# Fitting a helical minibinder to a SUF Fe-S cluster assembly protein

A site that mixes exposed nonpolar side chains with charged ones poses a chemical problem. Covering the nonpolar groups releases water and favors association, but taking water away from a nearby charge has a cost unless a suitable partner replaces it. The SUF system Fe-S cluster assembly protein from Rhodospirillales presents such a surface, formed largely from loops. The binder is a helical protein of 93 residues.

Target sequence: MDDRTNERDRLEVAPAPQTGADFAHPYLGGFGEKQAEEGMQALSGDILPEGATVASPDAVEAALRTVHDPEIPVNIYDLGLIYACEVDEKGDCDITMTLTAPACPVAGEMPQQVADAVAAVEGIGVVCVTLTWTPPWRPEMMSEDAKMALDFF

Starting binder: SYMEEVLKEFREVILKVFKLLEENGYKAYEEALDMIVDFLEKVPNLSKELIKAMFKTVSELIEENKLDSSYYSAFVLALFRFKEKLERKKRNQ

Modelled complex:
Amino acid sequence: MDDRTNERDRLEVAPAPQTGADFAHPYLGGFGEKQAEEGMQALSGDILPEGATVASPDAVEAALRTVHDPEIPVNIYDLGLIYACEVDEKGDCDITMTLTAPACPVAGEMPQQVADAVAAVEGIGVVCVTLTWTPPWRPEMMSEDAKMALDFF
Amino acid sequence: SYMEEVLKEFREVILKVFKLLEENGYKAYEEALDMIVDFLEKVPNLSKELIKAMFKTVSELIEENKLDSSYYSAFVLALFRFKEKLERKKRNQ
């Protein structure tokens, strides 16, 4: 084991809204059926060789910014869809995310797209992306730049 | 006041949009977005304060009716389409 293994890096994520809703709302009404289940996981990547340099948080963030919401013309990082992202000393990355529209027909493909995008970063090993519906996405989770773009009037 | 009158009318439009989506699902998505964009185009001097109040109105309707985030994203997408439409008009002048 490389003794100079990097500590886990955290990306800044949007502040979580109040979390009590998941116990009171086992089903939230939408205009279609959810296309992905709570807790589904997408996997990508391969074990990073010992001694390899683990990717920086900035490199992971850049990769996340390449993945766009299928409806809203904003990347998923600026939309606030990434609730947690941790890279360990082996370069393995655990991501927790949500989606803007649970009923969107292509929503179930997003966790795998995220896993693939992050796994392509040099210095990243195995990527596991976990989908959660708690807390539900809200527009307040968007980055300040995305929010300002909507408030420019 | 002006803001109160716009928000009252906005609330009526959003209720119609939500009903349209509930009854027809994604088949009506584009029509729903057009209804919101058309309303926004009629509002003179759409200020930051008014947009924030519109978000609050949408949030209240979603919470009252226990709707999911798809209704939030529909409104957000309509705002982006409205902004793009304004930017296109400026380039075409």

All structures and binding effects described here are computed, and none has been checked by experiment.

In the starting model, binder helix 4 lies across target Ile72, Thr100, Pro139 and Leu150. Helix 2 faces target Phe31 and Glu71, while helix 3 reaches target Arg138 and Phe152. Every mutation is in the binder, and each variant is compared with the current lead, initially the starting design.

## 1. Ile51→Val + Asp68→Ser

Ile51→Val + Asp68→Ser is predicted to impair binding severely. In the current lead, Ile51 on helix 3 grazes target Phe153, and Asp68, in the loop before helix 4, rests against target Pro102. Both side chains become shorter, and the variant cannot be placed reliably on the target. This pair alone does not show which mutation is responsible.

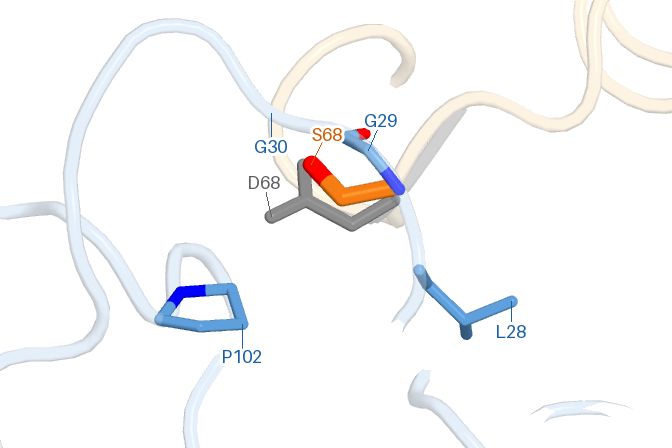
Asp68→Ser is overlaid on the earlier pose, with the old side chain gray, the new one orange, and target Leu28, Gly29, Gly30 and Pro102 blue. The close-ups each come from a single predicted structure, whose polar contacts are dashed; the text counts only contacts that most of the models share.

## 2. Asp68→Ser

With Asp68→Ser alone, computed binding goes down sharply. Again no dependable binding geometry emerges, so this mutation suffices for a loss like that of variant 1. Aspartate just before a helix often stabilizes its first turn. Such a role is plausible here, since the contact with target Pro102 hardly explains so large an effect.

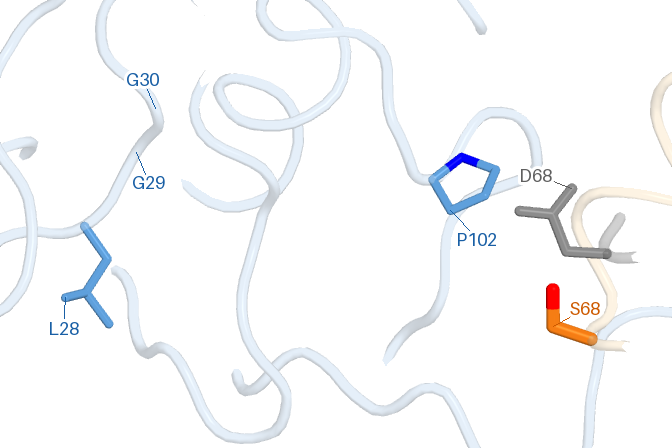
Asp68→Ser is shown with target Leu28, Gly29, Gly30 and Pro102.

## 3. Asp68→Ser + Lys83→Ala

The pair Asp68→Ser + Lys83→Ala is computed to be strongly unfavorable. Binder Lys83 on helix 4 donates a hydrogen bond to the backbone of target Ala149, which an alanine side chain cannot do. The new complex is too uncertain to interpret, however, and the known effect of Ser68 masks any cost of losing that bond.

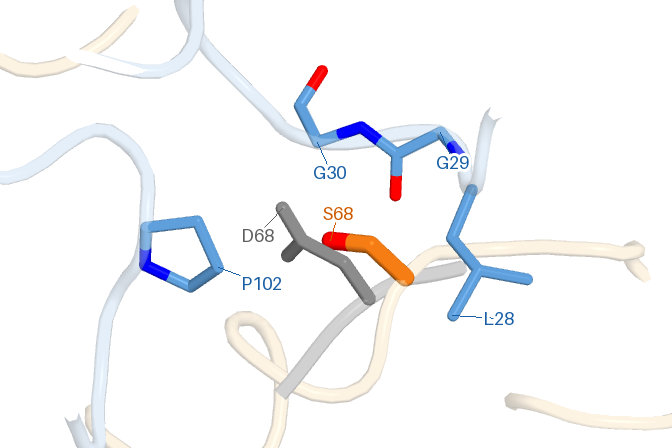
Asp68→Ser is superimposed on the earlier pose beside target Gly29, Gly30 and Pro102.

## 4. Asp68→Leu + Phe80→Trp

Asp68→Leu + Phe80→Trp is expected to reduce affinity greatly. Binder Phe80 on helix 4 sits against target Ile72, Pro73, Val74 and Leu150. Tryptophan may be too bulky for this patch, and leucine may fail to support the binder loop. With no trustworthy model of the complex and neither mutation tested alone, the two explanations remain open.

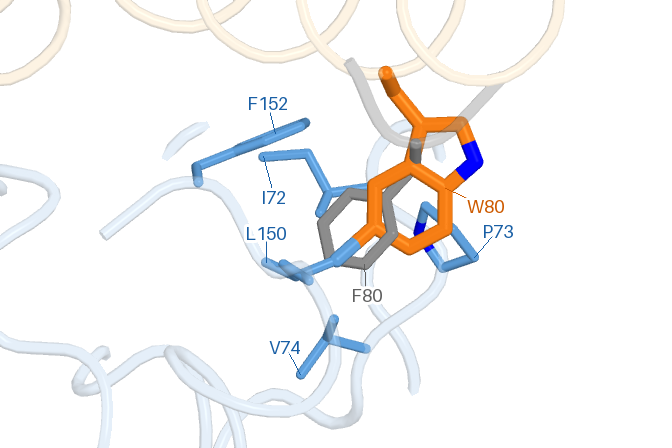
Phe80→Trp is shown among target Ile72, Pro73, Val74, Leu150 and Phe152.

## 5. Tyr29→Leu

Tyr29→Leu is predicted to be harmless but brings no gain. On helix 2, the tyrosine lies against target Phe31 and Glu71 and hydrogen-bonds to the latter. Leucine only brushes them, while binder Tyr26 gains packing against target Glu71. The original contacts appear dispensable, perhaps because this neighbor compensates.

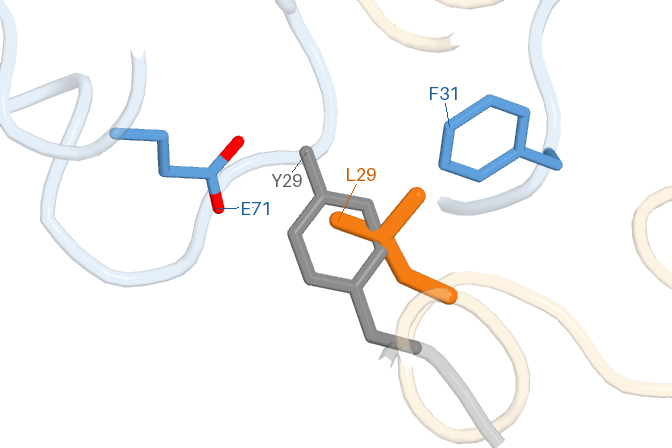
Tyr29→Leu is shown with target Phe31 and Glu71.

## 6. Ser59→Glu + Asp68→Ser

For Ser59→Glu + Asp68→Ser, computed binding goes down steeply. Binder Ser59 on helix 3 hydrogen-bonds to target Arg138, and glutamate could in principle form a salt bridge there. No reliable pose is available to check this. Ser68 alone is so damaging that the variant says little about Glu59.

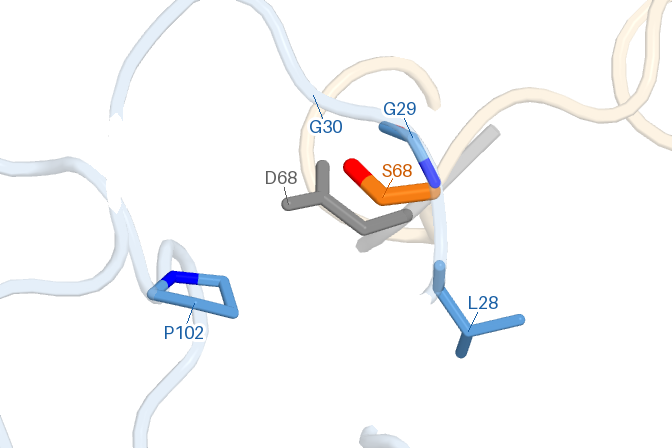
Asp68→Ser is laid over the earlier pose near target Leu28, Gly30 and Pro102.

## 7. Ser69→Ala

Ser69→Ala leaves predicted binding essentially unchanged. At the start of helix 4, the serine hydrogen-bonds to the backbone of target Thr100. Alanine instead touches target Trp137, and the backbone of binder Ser70 bonds to that of target Thr100. These exchanges may balance, and the starting design remains the current lead.

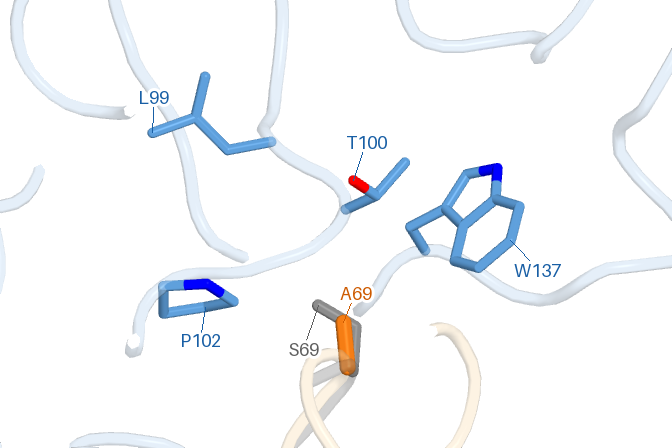
Ser69→Ala is shown with target Thr100, Pro102 and Trp137, the old binder overlaid on the new pose.

## 8. Tyr29→Arg

Tyr29→Arg is predicted to improve binding. A salt bridge to target Glu71 replaces the tyrosine's hydrogen bond and packing. Since leucine makes no difference here, the benefit probably comes from adding positive charge rather than removing the ring.

The binder also shifts. Its helix 1 gains contacts with target Gly29 and Phe31, while its Tyr26 loses a hydrogen bond to target Glu71 and packing against target Cys104 and Pro105. Arg29 is carried forward in the current lead.

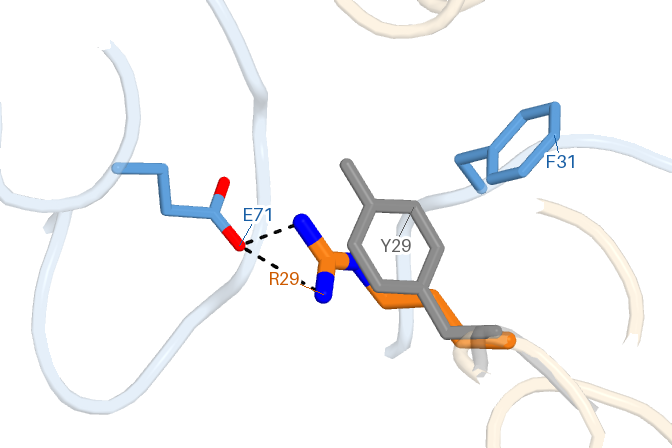
Tyr29→Arg is shown with target Phe31 and Glu71, the old binder overlaid on the new pose.

## 9. Leu33→Ile + Leu77→Tyr

Together, Leu33→Ile + Leu77→Tyr are computed to be unfavorable. Position 33 on helix 2 loses its contact with target Phe31. On helix 4, Leu77 touches target Glu71, and the larger tyrosine reaches target Ile72 as well. The binder moves, giving up the recently gained helix 1 contacts. A bulky ring may crowd the acidic site, although the two mutations are not separated. Neither is kept.

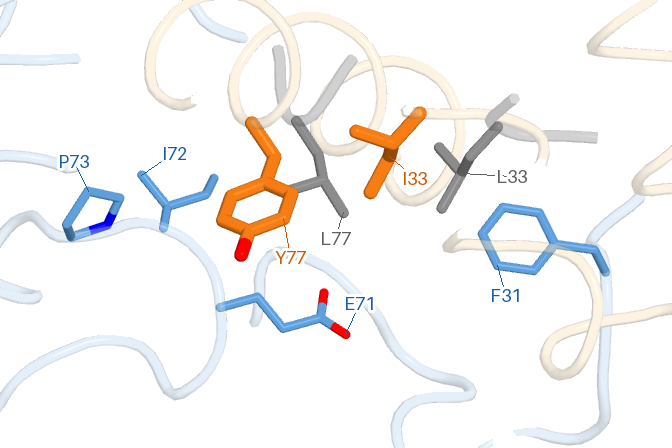
Leu33→Ile + Leu77→Tyr is shown with target Phe31, Glu71, Ile72 and Pro73.

## 10. Ile51→Lys

Ile51→Lys is expected to enhance affinity. In the current lead, this helix 3 isoleucine lies against target Phe152. Lysine preserves that contact and adds both a salt bridge to target Asp151 and a hydrogen bond to its backbone. A hydrocarbon stem with a charged tip seems well suited to an aromatic ring beside an acid.

The pose shifts, restoring binder Tyr26 contacts with target Glu71 and Cys104 at the expense of helix 1 contacts. Variant 9 makes the same exchange with the opposite outcome, which points to the lysine's own interactions as the source of the gain. Lys51 joins Arg29 in the current lead.

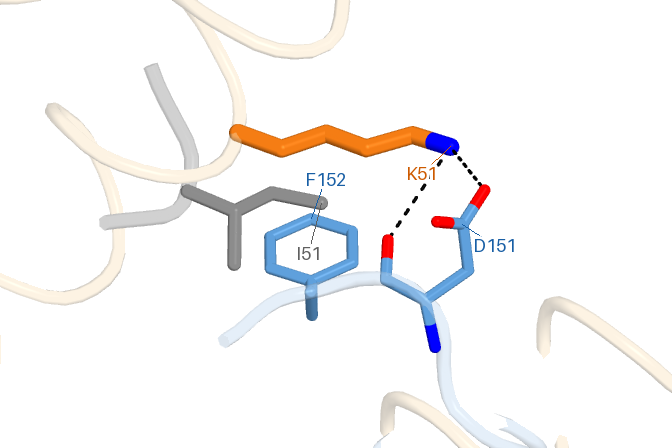
Ile51→Lys is shown beside target Asp151 and Phe152.

## 11. Phe55→Leu

With Phe55→Leu, computed binding holds about level. The helix 3 phenylalanine touches target Pro139, Glu140 and Phe153, and leucine still reaches Pro139 and Phe153. Binder Ser59 loses its hydrogen bond to target Arg138. A smaller nonpolar group appears sufficient here, but it offers no advantage and Phe55 stays.

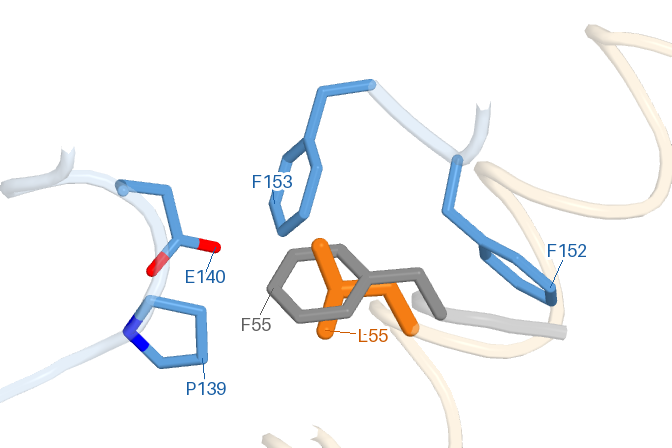
Phe55→Leu is shown with target Pro139, Glu140, Phe152 and Phe153.

## 12. Phe82→Tyr

Phe82→Tyr is computed to be neutral. Although this position is on helix 4, neither ring makes lasting contact with the target, so the added hydroxyl has no partner there. Elsewhere, binder Val76 and Lys83 gain packing against target Leu150 while other contacts lapse. The current lead is unchanged.

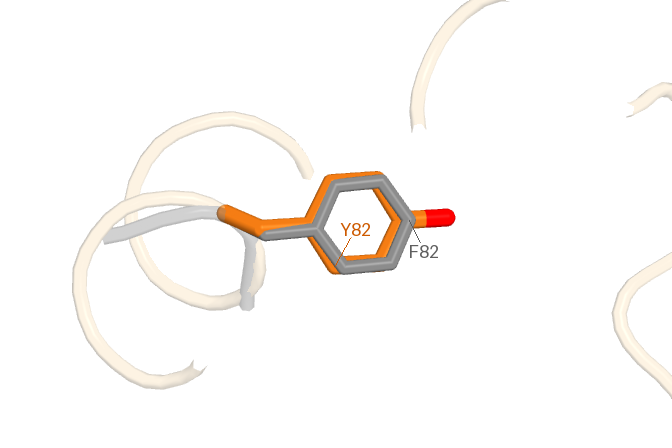
Phe82→Tyr is shown with no target residue near enough to draw.

## 13. Leu33→Lys

Leu33→Lys has no clear effect on predicted affinity. In the current lead, this helix 2 leucine no longer has a persistent target contact, and lysine finds none either. Positive charge without a partner apparently adds nothing, and the variant is set aside.

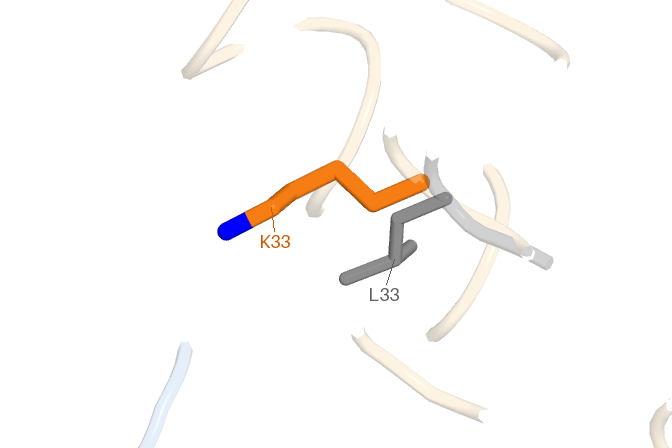
Leu33→Lys is shown without target residues, none being within drawing range.

## 14. Ser70→Pro

Ser70→Pro is predicted to be neither helpful nor harmful. The serine touches target Phe31 and Ala101 and hydrogen-bonds to the backbone of target Ala103. Proline, often tolerated near the start of a helix, rests against target Phe31 and Pro102. As the pose shifts, binder Ser73 takes over from Ser69 in bonding to the backbone of target Thr100. Gains and losses seem to cancel, and Ser70 is retained.

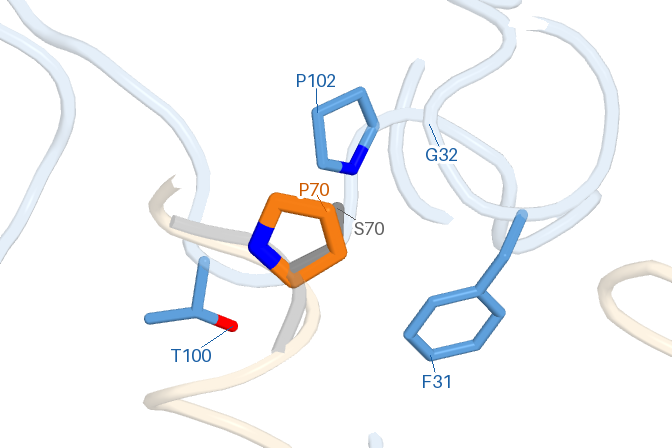
Ser70→Pro is shown with target Phe31, Thr100 and Pro102, the old binder overlaid on the new pose.

## 15. Leu33→Lys + Leu77→Ala

With Leu33→Lys + Leu77→Ala, computed binding goes up. Binder Leu77 lies against target Glu71 and Ile72, whereas alanine scarcely reaches them. Binder Lys33 now forms a salt bridge with target Glu71, alongside Arg29. Elsewhere, binder Leu40 gains contact with target Phe152, and binder Glu30 comes close to the like-charged target Glu71.

The same lysine has no partner in variant 13, so shrinking position 77 plausibly opens its path to the carboxylate. Ala77 is not tested alone, however, and the credit belongs to the pair. Both mutations enter the current lead.

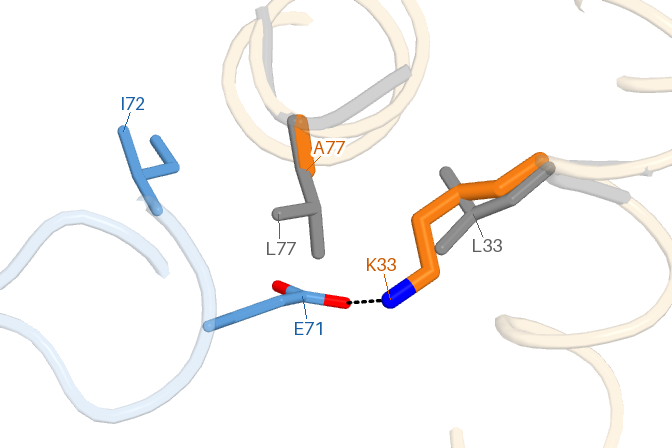
Leu33→Lys + Leu77→Ala is shown with target Glu71 and Ile72, the old binder overlaid on the new pose.

## 16. Lys19→Arg

Lys19→Arg is expected to leave affinity about the same. Neither side chain on helix 1 engages the target consistently, and the charge is conserved. The modeled pose moves without evident benefit, so Lys19 stays.

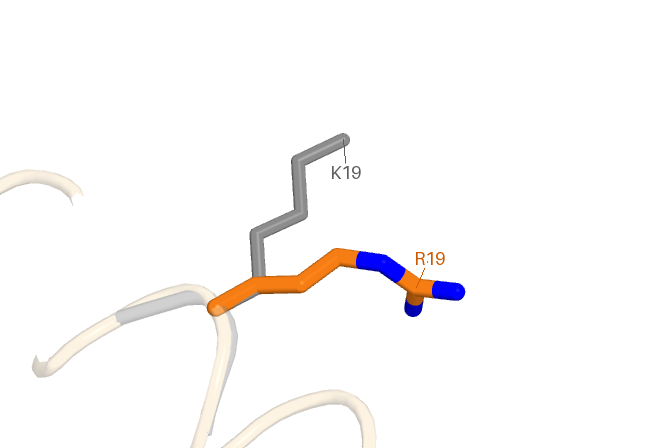
Lys19→Arg is shown with the old binder overlaid on the new pose and no target residue close enough to draw.

## 17. Leu61→Phe

Leu61→Phe makes little difference to computed binding. The helix 3 leucine has no regular target partner, while phenylalanine reaches target Phe23 in a shifted pose. Binder Asp68 gains a hydrogen bond to the backbone of target Gly30, but binder Ser73 loses its bond to target Thr100. New contacts need not bring a net gain, and the mutation is not kept.

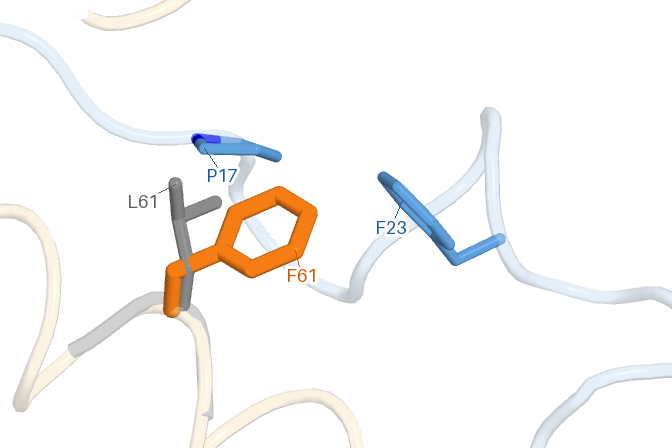
Leu61→Phe is shown with target Pro17 and Phe23, the old binder overlaid on the new pose.

## 18. Gly25→Phe + Val76→Tyr

Gly25→Phe + Val76→Tyr is predicted to be very harmful. The loop glycine has no stable target contact, whereas phenylalanine touches target Ala103. On helix 4, tyrosine keeps valine's contacts with target Ile72, Pro139 and Leu150 and adds Met142. Meanwhile, binder Leu40, Lys52 and Phe55 lose their respective contacts with target Phe152, Phe153 and Pro139.

Tyrosine may wedge the surfaces apart, or replacing glycine may strain the loop. The pair does not distinguish these causes, and neither mutation is retained.

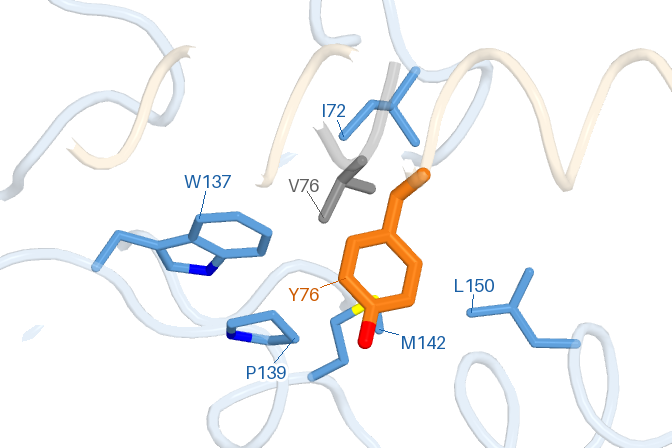
Val76→Tyr is shown among target Ile72, Trp137, Pro139, Met142 and Leu150.

## The resulting design and the target's preferences

Variant 15 is the best overall. It carries Tyr29→Arg + Leu33→Lys + Ile51→Lys + Leu77→Ala and is predicted to bind far better than the starting design.

Final binder: SYMEEVLKEFREVILKVFKLLEENGYKAREEAKDMIVDFLEKVPNLSKELKKAMFKTVSELIEENKLDSSYYSAFVAALFRFKEKLERKKRNQ

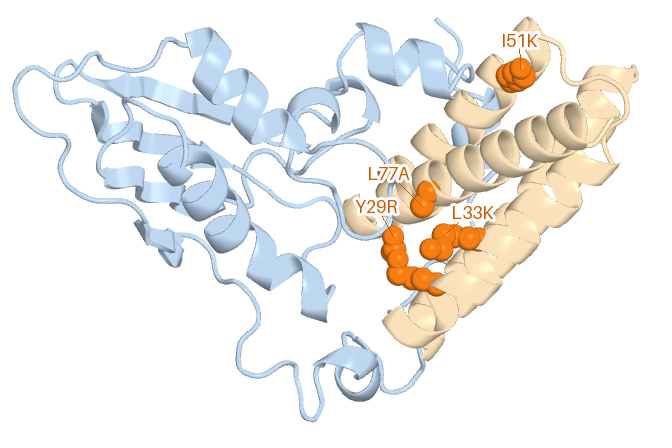
The whole final complex is shown with the target pale blue, the binder pale orange, and side chains that differ from the start as orange spheres.

The predictions favor a nonpolar center on binder helix 4, where Val76, Leu79 and Phe80 together cover target Ile72, Pro73, Val74, Pro139 and Leu150. Phenylalanine or leucine at binder position 55 extends this surface to target Phe153. Around it, binder Ser69 and Ser73 hydrogen-bond to the backbone of target Thr100, though alanine is tolerated at 69, and binder Glu63 and Tyr72 engage target Arg138.

At the target's acidic residues, the models favor long, positively charged binder side chains: Lys51 for target Asp151, and Arg29 and Lys33 for target Glu71, with Lys33 accompanied by a small residue at 77. They argue against replacing binder Asp68, most clearly with serine. They also suggest caution with larger aromatic rings at binder positions 25, 76, 77 and 80, although each is tested only in a pair. Mutations at positions that remain out of contact with the target bring no predicted gain.